Biochemist: The target is a DUF397 domain-containing protein from Pseudonocardiaceae, with this sequence: MSTPKRRAGWRKSTYSDQGNGCVEVDFTSDGVEIRHSKIPDSPVIRFTEAHWSLWLDEVINGDFTNSNGAVIVTTQPNAWTVHDPATAVTLVYDRSEWWSFERGVRDGEFDPKTAVTALS

The starting minibinder is: SEIAKLIDNAETKEELQKIADALIEQLEEIKNEPDADKTFLEIYGYASMARRKLAKLDPELAQATRNRMKLVKSAREMFLALQAQ

Structural biologist: Every structure and effect on binding here is a computed prediction, not a measurement.

Biochemist: Is R52D expected to increase the binder's affinity?

Structural biologist: No, a large decrease is expected. Arg52, in binder helix 3, hydrogen-bonds to the target's Ser53, contacts Leu56 and Asp111, and forms a salt bridge with Asp57. The mutant has no reliable placement, probably because aspartate brings negative charge to an acidic patch.

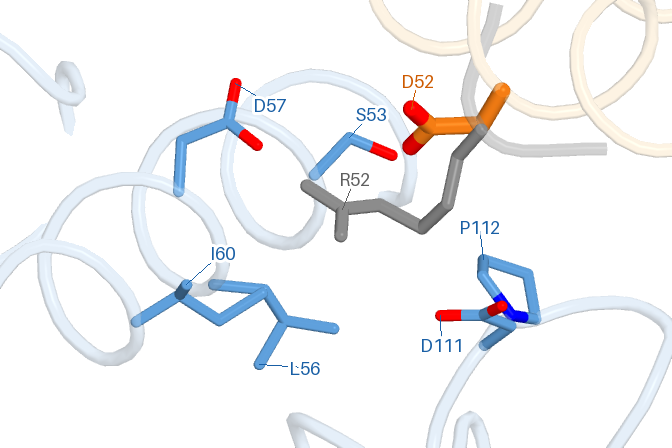
R52D, with the old side chain gray, the new one orange, and target residues, including Ser53, Asp57 and Asp111, blue. Dashes in these pictures mark polar contacts in a single prediction; the text counts only contacts that most of the models share.

Biochemist: Is L41K tolerated without loss of affinity?

Structural biologist: No, predicted affinity falls sharply. Leu41, also in helix 3, rests against the target's Leu54. With lysine the complex is uncertain, which suggests that a charge suits this nonpolar contact poorly.

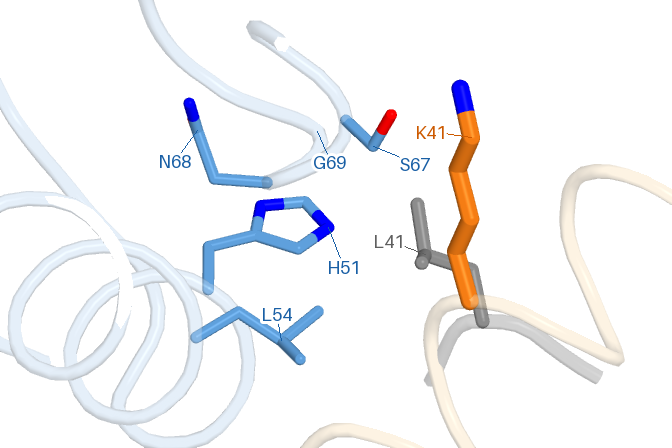
L41K with target Leu54, Ser67 and Asn68.

Biochemist: Following K56I, how does binding compare?

Structural biologist: It is predicted to be far worse. Lys56, further along helix 3, pairs with the target's Asp111. Isoleucine cannot form that salt bridge, which may be why no dependable binding arrangement emerges.

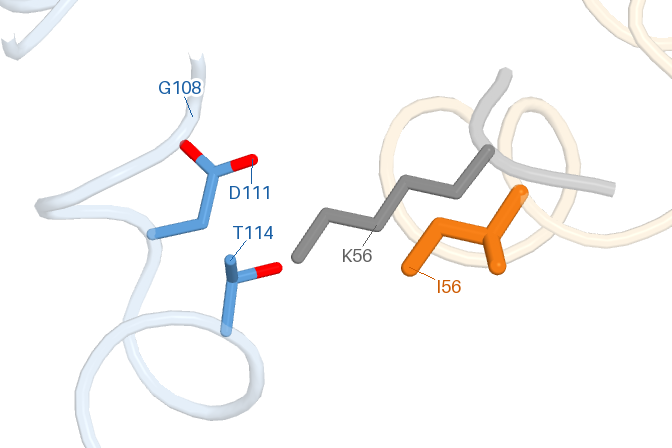
K56I with target Asp111 and Thr114.

Biochemist: Does D8H make the association less stable?

Structural biologist: No, computed stability is about the same. Asp8, in binder helix 1, contacts the target's Lys113 and hydrogen-bonds to Thr114. Histidine instead hydrogen-bonds to Glu49 and the Lys113 backbone and touches Pro112, while the binder's Ser1 and Ala4 lose Glu49. The exchange seems even, and the starting sequence remains the working design.

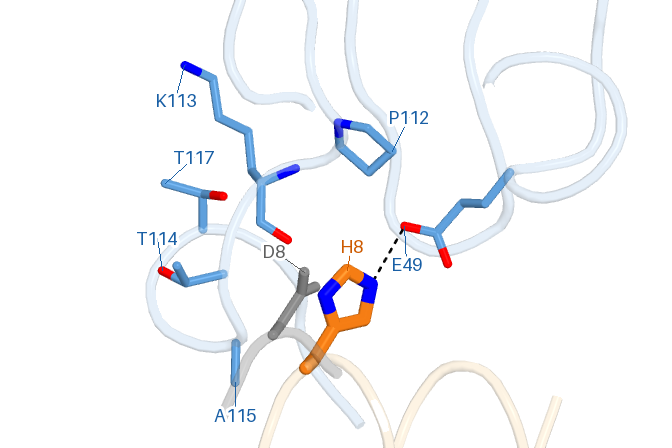
D8H with target Glu49, Pro112, Lys113 and Thr114.

Biochemist: Should S48K raise affinity?

Structural biologist: No, a large drop is predicted. Ser48, in helix 3, hydrogen-bonds to the target's Ser53 and Asp57. Lysine might seem a good partner for Asp57, but the mutant cannot be placed with confidence, perhaps because there is room only for a small side chain.

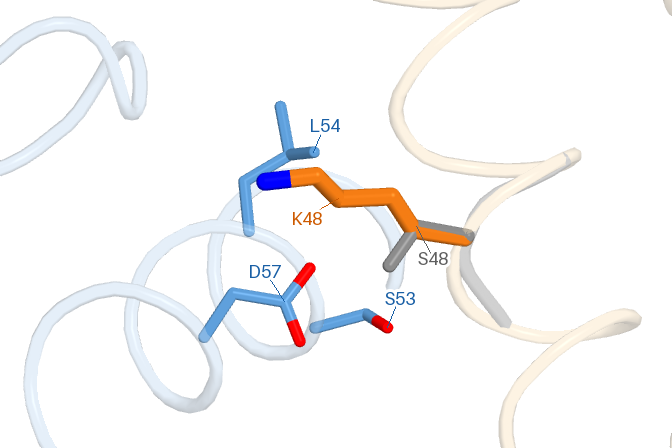
S48K laid onto the earlier design's pose, with target Ser53, Leu54 and Asp57.

Biochemist: Is Y44M tolerated?

Structural biologist: Yes, and predicted affinity even improves, so this becomes the working design. Methionine keeps tyrosine's contact from helix 3 to the target's Leu54. The binder's Ser48 gains a hydrogen bond to the backbone of target Ser53, and Leu41 reaches target Ser67, while Ser1, Ala4 and Asp8 lose contacts. The slimmer, flexible side chain may let helix 3 settle more closely.

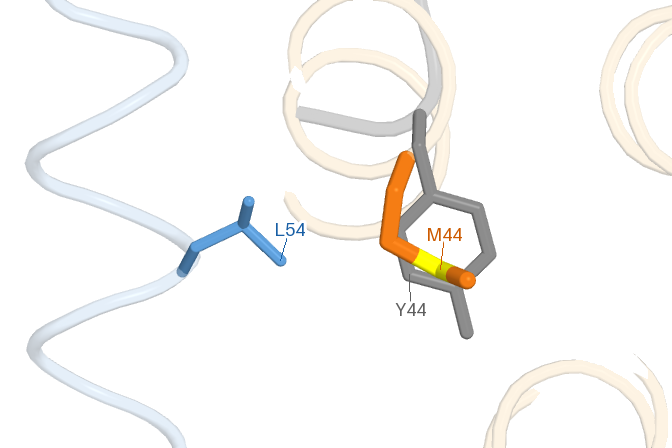
Y44M with target Leu54.

Biochemist: How does R52M compare with the working design?

Structural biologist: It binds far worse in the prediction. Arg52 now bridges both Asp57 and Asp111 on the target. Methionine still touches Ser53 and Leu56, but loses those salt bridges and the hydrogen bonds to Ser53. The binder's Arg66 picks up Asp57, apparently without compensating.

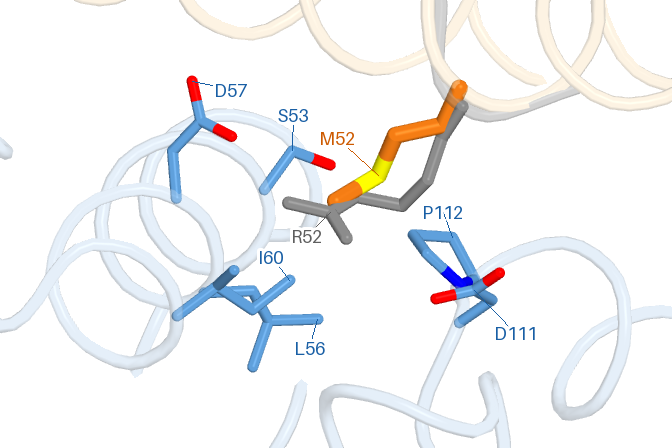
R52M with target Ser53, Leu56, Asp57 and Asp111.

Biochemist: Does A4N destabilize the complex?

Structural biologist: No, modelled stability is about the same. Ala4, in helix 1, now has no consistent target contact, and asparagine only grazes the target's Glu49 and Thr114. The position seems peripheral, and we keep alanine.

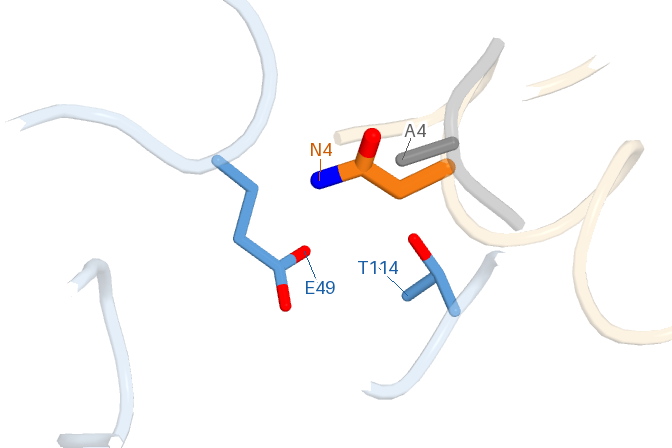
A4N with target Glu49 and Thr114.

Biochemist: Is R52A expected to strengthen binding?

Structural biologist: No, much weaker binding is expected, with no clear docking position. Alanine can replace neither arginine's hydrogen bonds to the target's Ser53 nor its salt bridges. Since alanine is small and neutral, losing those interactions seems costly even without added repulsion.

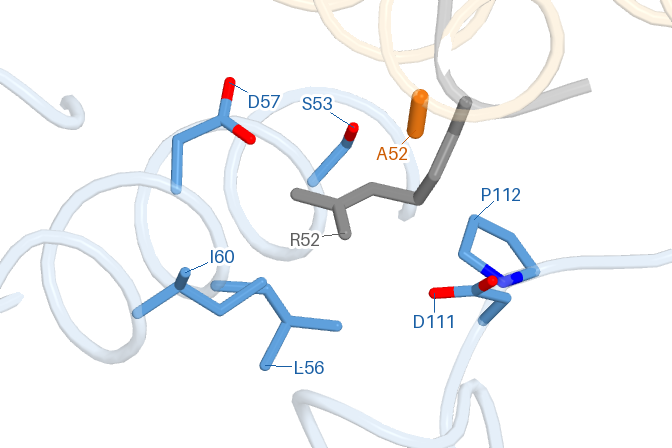
R52A with target Ser53, Asp57 and Asp111.

Biochemist: Can the binder take E42D without losing affinity?

Structural biologist: Yes, and computed affinity rises, so it joins Y44M in the working design. Glu42, in helix 3, only brushes the target's Ala50, whereas aspartate hydrogen-bonds to His51. The charge is unchanged, so the shorter side chain probably positions its carboxylate better.

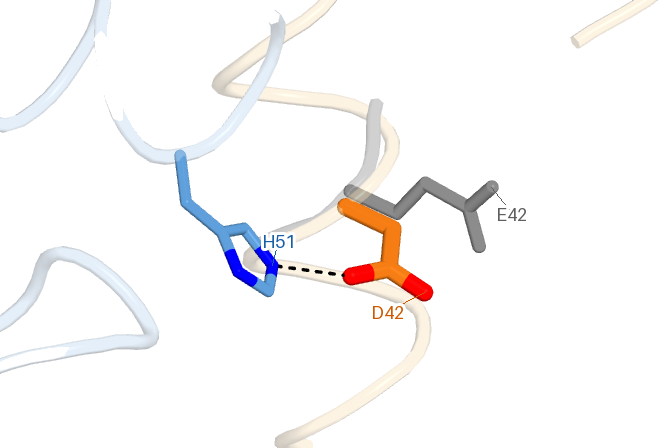
E42D with target His51.

Biochemist: How does the binder fare after S48R?

Structural biologist: Its predicted binding is far worse. Ser48 nestles against the target's Ser53 and Leu54, hydrogen-bonding to Ser53 and Asp57. Arginine, like lysine, leaves the complex poorly defined, again suggesting a site too tight for a long, charged side chain.

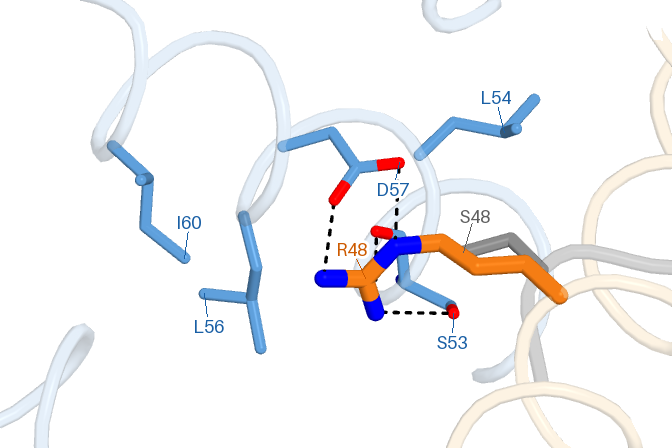
S48R with target Ser53, Leu54 and Asp57.

Biochemist: Does M49K make the association less stable?

Structural biologist: Yes, much less stable in the model. Met49, in helix 3, lies against the target's Glu49, Ala50, Pro112 and Thr114. Lysine keeps the backbone hydrogen bond to Ser53 and gains a salt bridge with Glu49, but loses that packing, and the binder's Asp42 lets go of target His51. Nonpolar contact seems worth more here than a charge pair.

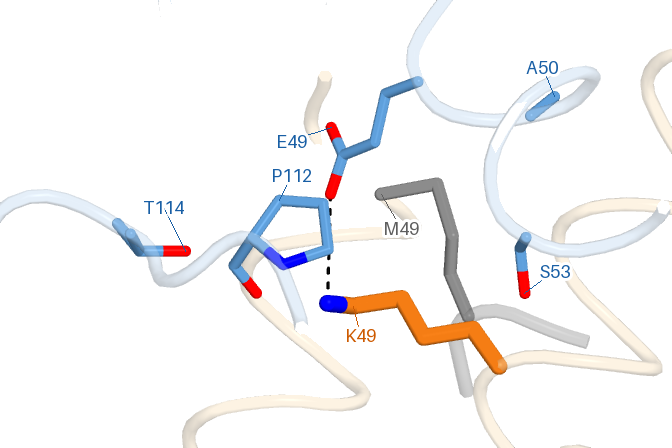
M49K with target Glu49, Ala50, Pro112 and Thr114.

Biochemist: Is an increase in affinity expected from R52I?

Structural biologist: No, a large decrease is. Isoleucine touches the target's Ser53 and Asp111 without arginine's polar bonds, and the binder's Ser48 loses hydrogen bonds to Ser53 and Asp57. Binder Arg66 again reaches Asp57, but the site appears to need polar partners at position 52 itself.

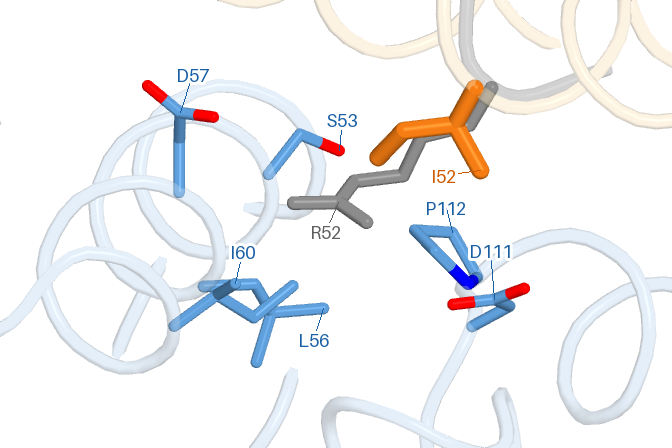
R52I with target Ser53, Asp57 and Asp111.

Biochemist: Is L41I tolerated?

Structural biologist: Yes, and predicted affinity improves, so the working design takes it too. Leu41 by now lies against Ser67 in a target loop, and isoleucine meets Asn68 instead. Its shape may fit the loop better while staying uncharged, though the contacts alone hardly explain the gain.

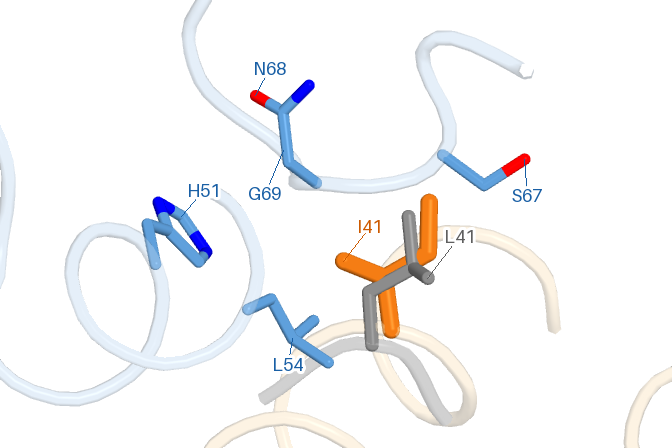
L41I with target Ser67 and Asn68.

Biochemist: Following M44I, how does binding compare?

Structural biologist: It is computed to be far worse. Both side chains contact the target's Leu54, and the binder's Met49 even gains contact with target Ser53, so the contacts do not explain the loss. Possibly isoleucine, which unlike methionine or tyrosine branches next to the backbone, fits awkwardly here.

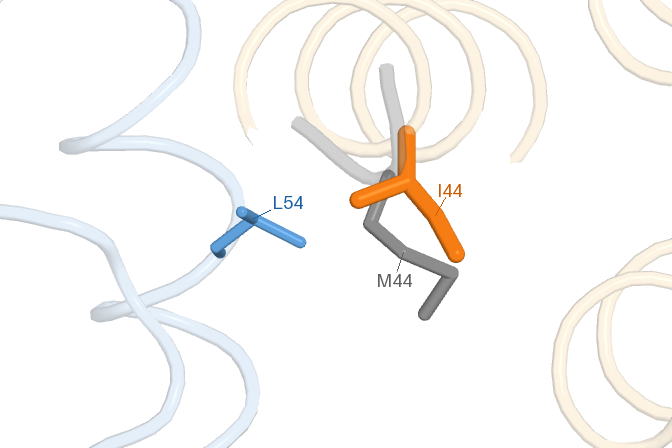
M44I with target Leu54.

Biochemist: Does M49L make the complex less stable?

Structural biologist: No, predicted stability is about the same, and we keep methionine. Leucine retains contact with the target's Glu49 and Ala50 and touches Ser53 and Pro112, though the backbone hydrogen bond to Ser53 disappears. Either nonpolar side chain seems to serve.

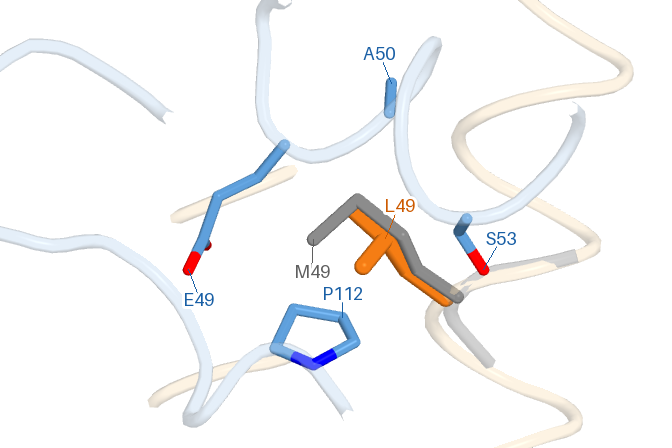
M49L with target Glu49, Ala50, Ser53 and Pro112.

Biochemist: Which design is best overall?

Structural biologist: The one carrying Y44M, E42D and L41I. It is predicted to bind far better than the starting design, with a confidently modelled interface. Its sequence is: SEIAKLIDNAETKEELQKIADALIEQLEEIKNEPDADKTFIDIMGYASMARRKLAKLDPELAQATRNRMKLVKSAREMFLALQAQ

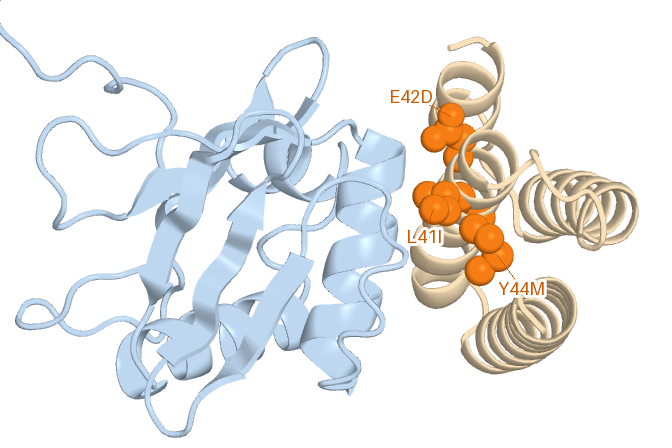
The final complex, with the target pale blue, the binder pale orange and the side chains that differ from the start as orange spheres.

Biochemist: So what does this target want from a binder?

Structural biologist: The predictions favor an interface carried by binder helix 3. Positive side chains face the target's acidic patch: Arg52 bridges Asp57 and Asp111 while hydrogen-bonding to Ser53, and Lys56 pairs with Asp111. A small hydrogen-bonding serine at 48 meets the target's Ser53 and Asp57, and a short aspartate at 42 meets His51.

They also favor nonpolar side chains of particular shapes: isoleucine at 41 against the target's Asn68, methionine at 44 against Leu54, and methionine or leucine at 49 against Glu49 and Ala50. Binder Tyr46 on target Ala50 and Arg51 on Asp57 add contacts, as do Arg66 and Lys73 from helix 4 on Asn61 and Thr65, but none of these is varied. Binder positions 4 and 8 seem to matter little.

The predictions argue against replacing Arg52, removing the charge at 56, putting long basic side chains at 48, lysine at 41 or 49, or isoleucine at 44.